# Mutating a minibinder against a CinA family protein

## The starting design

The target is a CinA family protein from a Gammaproteobacteria bacterium, and the sequence used may be a single domain of it. The binder has 79 residues. All structures and changes in binding described here come from computation, not experiment.

Target sequence: MAETESIGTLSEALVSELIEARRTISVAESCSGGWIAKALTDISGCSQCFAYGVVAYSNGAKESMLGVKPASLNEYGAVSEAVVGEMAAGVLHLSGADYAVAVSGIAGPDGGSEEKPVGTVWFGWAVRQQKKTSIDAEKHLIKGDREAVRMRTVILAMQGIRERIRRNG

Starting binder: SLPVDDIPEEVLEKARRKVRRILPGVERFKIVSAEVLDDKGRIYAVTARLFEPGEDEDDDDDEPNLLIMRVDLDADDDN

The two are predicted to dock like this:
Amino acid sequence: MAETESIGTLSEALVSELIEARRTISVAESCSGGWIAKALTDISGCSQCFAYGVVAYSNGAKESMLGVKPASLNEYGAVSEAVVGEMAAGVLHLSGADYAVAVSGIAGPDGGSEEKPVGTVWFGWAVRQQKKTSIDAEKHLIKGDREAVRMRTVILAMQGIRERIRRNG
Amino acid sequence: SLPVDDIPEEVLEKARRKVRRILPGVERFKIVSAEVLDDKGRIYAVTARLFEPGEDEDDDDDEPNLLIMRVDLDADDDN
């Protein structure tokens, strides 16, 4: 029977893989509240790979701290493919890191709609390849209460970086 | 983690300079905590809370805007 991998175990693996690859990571968070950054900084040796993290809850902060476009926020909302991609690109550019992950979602208990119910979380990953950035994004509908949504968000965000390390180095 | 009163002054000074360098458009911020990242106490993860124009600094906010930054006491401010 597969056991749920703890955030700690996952973070240890990710930090080890980044250090081995001589690559760095930055994070841009909203609904997860800084938990991705915390999971990384809890790991011994993280200073070798952790650039920095941004928590930007408000649309104003997404614009001013991460360069998210007002048009994207107005047209698609903060919980969207466009905005989370811009958050990931923004924190990658700001930090100079090799990898970035961004998350934007609705952890609840309030804030959901029919189109974007509670548990909707967009993930954006940005990877620096020489002088070019590649960005991709995924949407997940995560079940559970606010803590469960936030915890799963952290896990999926870090797993996505590990997958991209395996593909790109 | 260390509450602000327990953060070494050298770390606070370096962190404040780093916030101003990384986010020069942020007019108001405060350092809220730090964690030691190495065995020798020379590298910290420092958390700053950032305030938007007009935001009340004294309110508890369960959704604050934050910068979590690496501060290395042995590195140049430019890192």

The binder's third strand lies alongside a target strand, with Leu66 and Ile68 forming backbone hydrogen bonds to the target's Val55 and Gly53. At one end, the binder's Glu52, Glu63 and Asn65 meet the target loop bearing Tyr57 and Ser58. At the other, its Leu37, Ile43 and Arg70 gather around the target's Ser47. Nearby, the binder's Leu23 and Leu50 rest against the target's Met65, and its Ile22 against the target's Tyr52 and Leu94.

Each mutant is made from, and compared with, the best design so far, called the current lead.

## Gly25 to Gln and Ile43 to Leu

Changing Gly25 to Gln and Ile43 to Leu improves predicted binding. The loop glycine has no lasting contact with the target, whereas glutamine reaches out to hydrogen bond with the backbone of the target's Ser64. On the second strand, leucine meets the target's Ser47 just as isoleucine does. The binder's Arg70 also gains a hydrogen bond to the backbone of the target's Phe50.

The glutamine's bond is a plausible source of the gain, but neither mutation is tested alone. Both are carried forward in the new lead.

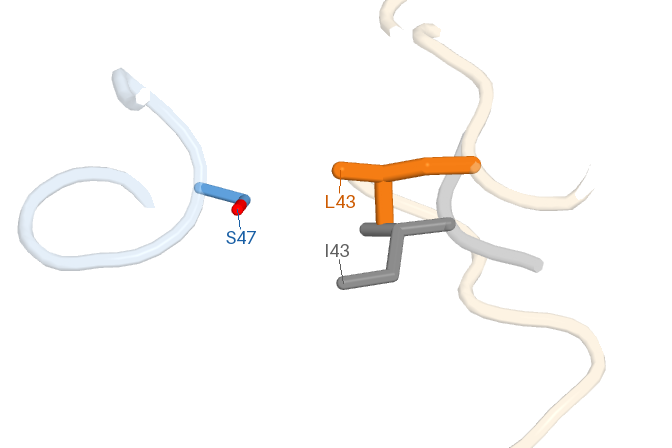
Ile43 to Leu beside the target's Ser47, with the old side chain in gray, the new one in orange and target residues in blue. These views use one predicted model apiece and draw its polar contacts as dashes; some don't hold up in repeat predictions, and the text doesn't count them.

## Asn65 to Phe

Replacing Asn65 with Phe is expected to hurt binding severely. This loop asparagine hydrogen bonds to the backbone of the target's Tyr57 and Ser58 and to the Ser58 side chain, while lying against the target's Ala61. The mutant cannot be placed reliably on the target, so its contacts are unknown. A bulky ring with no hydrogen-bonding groups probably fits this polar niche badly. The lead keeps asparagine.

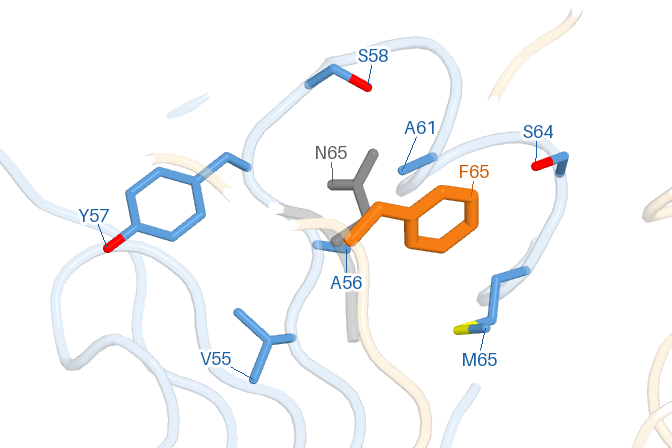
Asn65 to Phe, with target residues including Tyr57, Ser58 and Ala61.

## Leu50 to Ile

With Leu50 changed to Ile, predicted affinity decreases. Both side chains reach from the second strand to the target's Met65, so the contacts alone do not explain the loss. Isoleucine branches closer to the backbone and may fit the methionine less snugly. Leucine stays.

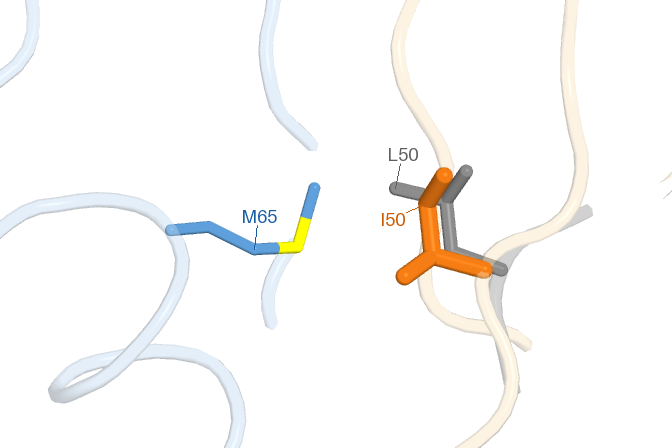
Leu50 to Ile next to the target's Met65.

## Leu66 to Gln and Leu67 to Phe

The mutant combining Leu66 to Gln with Leu67 to Phe ranks far worse. Both positions lie in the third strand. Glutamine retains the backbone pairing and side-chain contact with the target's Val55, and phenylalanine keeps the contact with the target's Tyr52 while adding its Val54.

These contacts offer no clear cause. A polar amide may be a poor neighbor for valine, or the ring may crowd the paired strands, but the two effects cannot be separated. Neither mutation is kept.

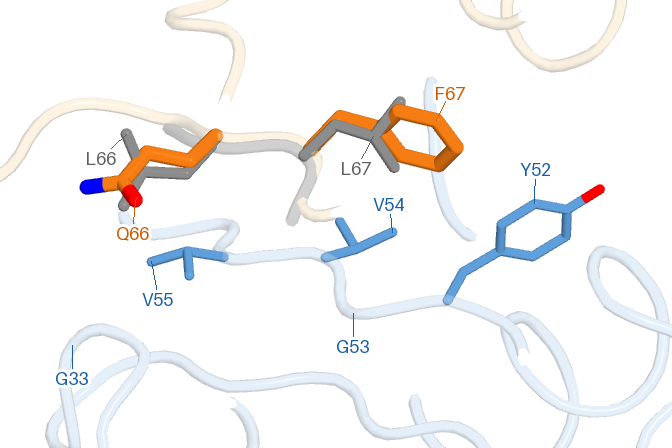
Leu66 to Gln and Leu67 to Phe along target residues including Tyr52, Val54 and Val55.

## Arg70 to Ile

Exchanging Arg70 for Ile is predicted to improve binding. In the current lead, this third-strand arginine hydrogen bonds to the backbone of the target's Ser47 and Phe50 and lies against its Ser47 and Ala51. Isoleucine gives up those hydrogen bonds, keeps both side-chain contacts and adds one with the target's Phe50. Backbone pairing with the target's Ala51 persists.

The likely lesson is that nonpolar packing is worth more here than the bonds of a long, flexible, charged side chain. This mutant becomes the current lead.

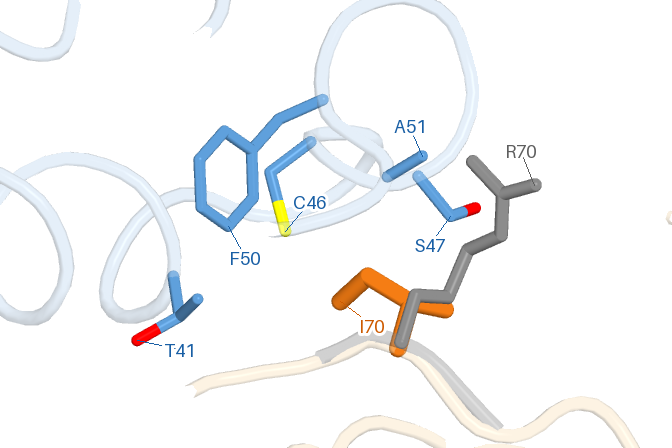
Arg70 to Ile among target residues including Ser47, Phe50 and Ala51.

## Pro64 to Lys

Predicted binding is unchanged when Pro64 becomes Lys. Either residue only grazes the target's Val55 and Tyr57, so this loop position seems to gain little from proline's rigidity or lysine's charge. The lead is retained.

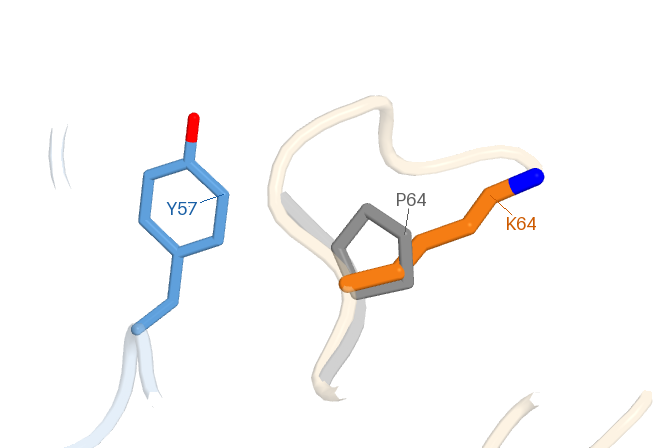
Pro64 to Lys near the target's Tyr57.

## Glu63 to Met

The Glu63 to Met mutant ranks about level with the current lead. Methionine lies against the target's Tyr57 as glutamate does. The salt bridge that this loop glutamate makes with the target's Arg146 in the starting design is already absent from the lead, which may be why removing the charge costs little. Glutamate remains.

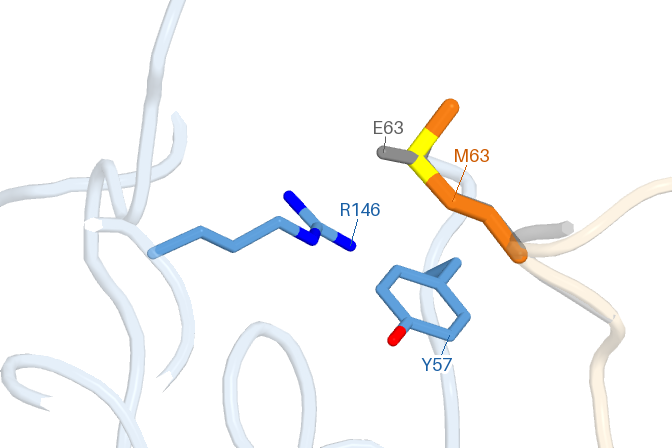
Glu63 to Met with the target's Tyr57 and Arg146.

## Asn65 to Asp

Turning Asn65 into Asp leaves predicted affinity much the same. Aspartate preserves the hydrogen bonds to the target's Tyr57 and Ser58 and the contact with its Ala61. The binder's Glu52 also picks up contact with the target's Gly60 and a hydrogen bond to its Ala61 backbone, without evident benefit.

Set beside the phenylalanine mutant, this suggests that position 65 needs a compact hydrogen-bonding group, charged or not. The lead does not change.

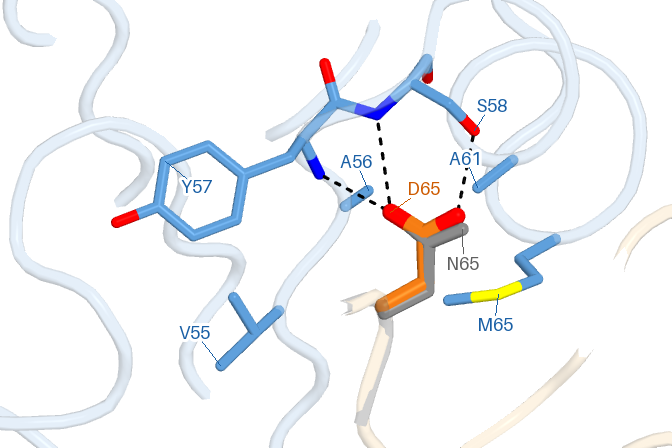
Asn65 to Asp, with target residues including Tyr57, Ser58 and Ala61.

## Val4 to Ala and Val19 to Thr

Together, Val4 to Ala and Val19 to Thr are expected neither to help nor to hurt. Position 4 is in a loop and position 19 in the first helix, and neither has a persistent target contact before or after. Both valines stay.

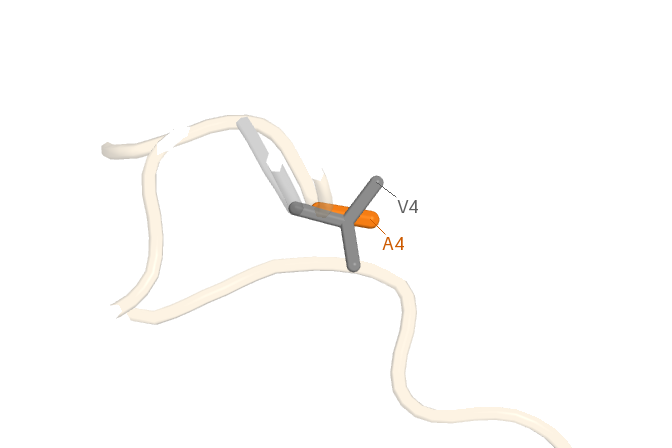
Val4 to Ala, with no target residue close enough to be drawn.

## Leu66 to Ala and Leu67 to Tyr

Pairing Leu66 to Ala with Leu67 to Tyr reduces predicted binding. Alanine still pairs with and touches the target's Val55, and tyrosine still meets the target's Tyr52. Elsewhere, however, the binder's Asn65 loses a hydrogen bond to the target's Ser58, Ile68 trades the target's Gly34 for Phe50, and Ile70 loses its backbone pairing with the target's Ala51.

The strand may be sitting slightly differently, though either mutation could be responsible. The lead keeps both leucines.

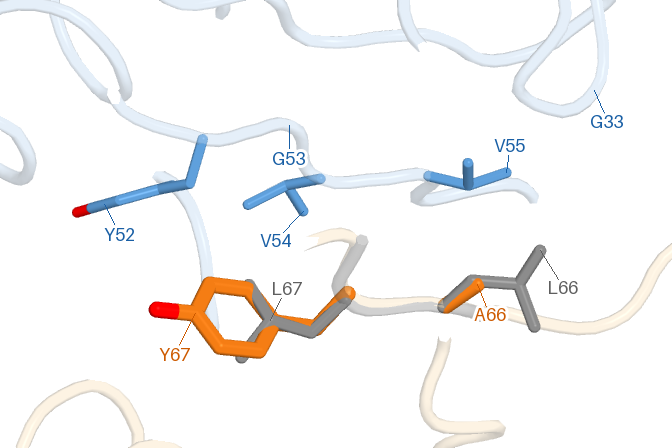
Leu66 to Ala and Leu67 to Tyr along target residues including Tyr52 and Val55.

## Glu63 to Ile and Ile70 to Arg

Predicted affinity decreases sharply when Glu63 becomes Ile and Ile70 returns to Arg. Ile63 touches the target's Cys31 as well as Tyr57. Arg70 contacts and hydrogen bonds to the target's Ser47, but the position loses its hold on the target's Phe50 and Ala51. The binder's Asn65 and Ile68 shift as in the preceding mutant, and its Leu37 gains contact with the target's Cys46.

The loss agrees with the earlier advantage of isoleucine over arginine at position 70, although Ile63 may add to it. Both mutations are dropped.

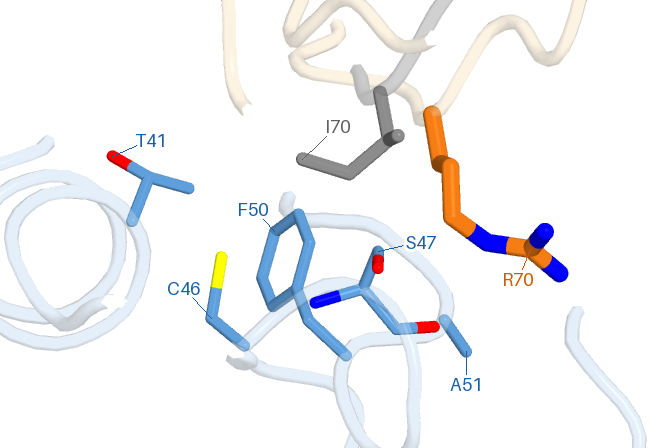
Ile70 to Arg among target residues including Ser47, Phe50 and Ala51.

## Ala45 to Ile

Enlarging Ala45 to Ile makes little difference to predicted binding. From the second strand, the larger side chain still finds only the target's Thr41. Meanwhile the binder's Glu35 loses a salt bridge with the target's Lys38, and Ile68 loses contact with the target's Gly34. Extra bulk seems tolerated but unrewarded, and alanine stays.

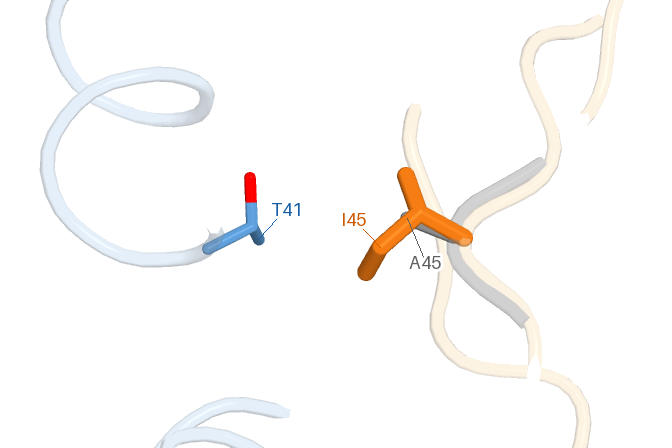
Ala45 to Ile against the target's Thr41.

## Asp62 to Ser and Ile68 to Met

A mutant with Asp62 to Ser and Ile68 to Met ranks about the same as the lead. Serine gives up the loop aspartate's faint contact with the target's Tyr57. Methionine, nonpolar like isoleucine, covers the target's Gly34 and Ala37 and maintains backbone pairing with its Gly53. Neither mutation is adopted.

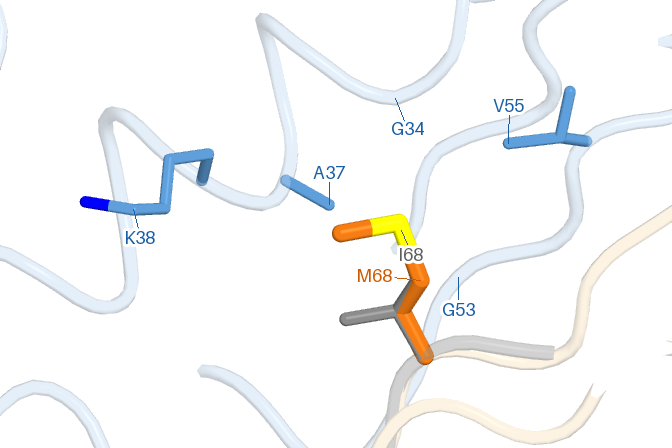
Ile68 to Met, with target residues including Gly34, Ala37 and Gly53.

## Glu63 to Asp and Asp78 to Gly

With Glu63 to Asp and Asp78 to Gly, predicted affinity holds steady. Asp63 stays against the target's Tyr57 and forms a salt bridge with its Arg146, while position 78, near the chain's end, has no stable target contact either way. The bridge brings no net gain in this pair, perhaps because water competes for both charges. The lead stands.

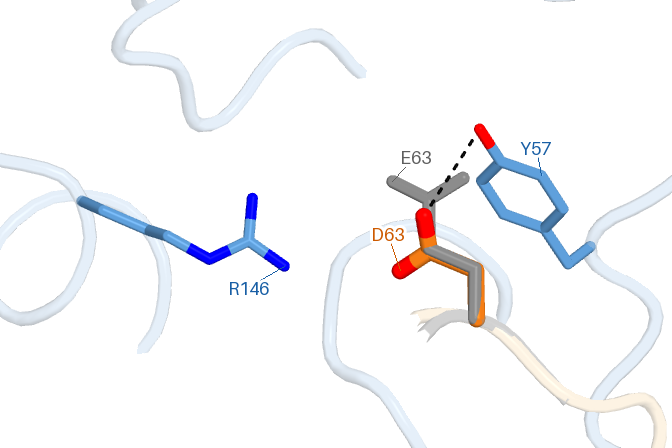
Glu63 to Asp with the target's Tyr57 and Arg146.

## Ile70 to Leu

Swapping Ile70 for Leu leaves predicted binding essentially unchanged. Leucine keeps the contacts with the target's Ser47 and Phe50 and the backbone pairing with its Ala51, while its side chain touches the target's Cys46 instead of Ala51. Nonpolar character appears to matter more here than branching. Isoleucine remains.

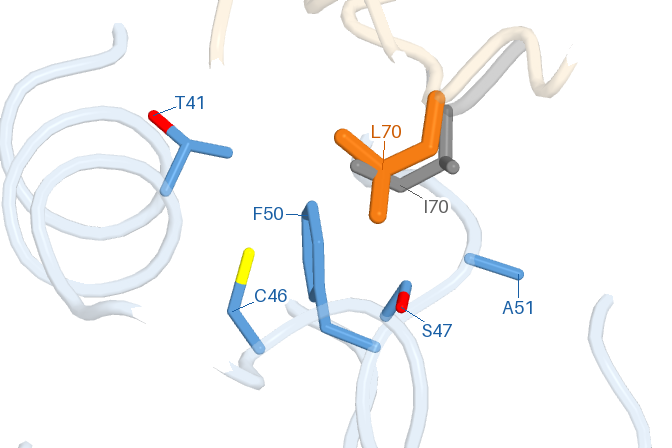
Ile70 to Leu among target residues including Cys46, Ser47, Phe50 and Ala51.

## Pro64 to Ser

Changing Pro64 to Ser has no appreciable effect on predicted binding. Like proline and lysine, serine only brushes the target's Val55 and Tyr57, which fits a permissive loop position. The lead keeps proline.

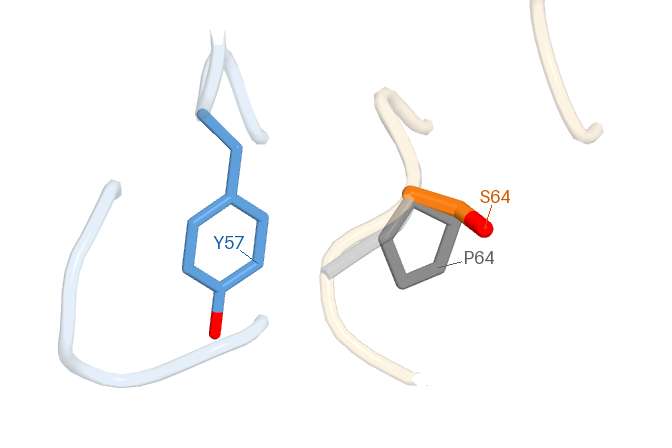
Pro64 to Ser near the target's Tyr57.

## The final design

The best design carries Gly25 to Gln, Ile43 to Leu and Arg70 to Ile. It ranks far better than the starting design, and its interface is predicted with confidence.

Final binder: SLPVDDIPEEVLEKARRKVRRILPQVERFKIVSAEVLDDKGRLYAVTARLFEPGEDEDDDDDEPNLLIMIVDLDADDDN

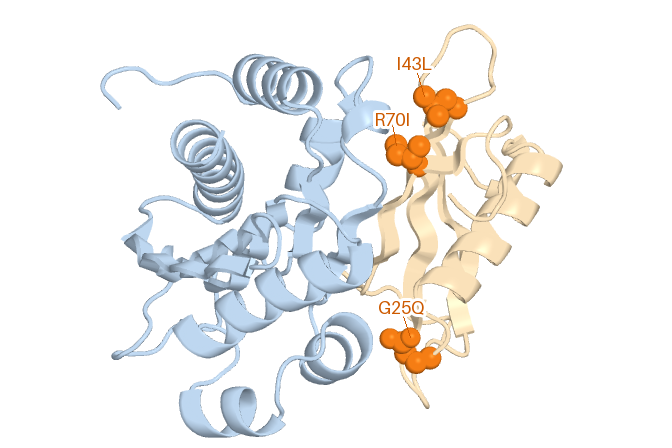
The final complex, with the target in pale blue, the binder in pale orange and side chains that differ from the start as orange spheres.

## What this target wants from a binder

The predictions favor a strand that pairs with the target's Ala51, Gly53 and Val55 and carries nonpolar side chains. Binder position 70 does better with isoleucine or leucine than with arginine beside the target's Ser47 and Phe50. Position 68 appears to accept isoleucine or methionine. Leucines are the safest choice at 66 and 67, where both paired replacements are predicted to impair binding.

Around that strand, the predictions favor asparagine or aspartate at binder position 65 for the target's Tyr57 and Ser58, and leucine over isoleucine at 50 for the target's Met65. Gln25, which reaches the target's Ser64 backbone, and Leu43 are supported only as a pair. Extra bulk at 45 and the changes tried at 63 and 64 offer no predicted gain. The clearest single substitution to avoid is phenylalanine at 65, where a large nonpolar ring replaces a small hydrogen-bonding side chain.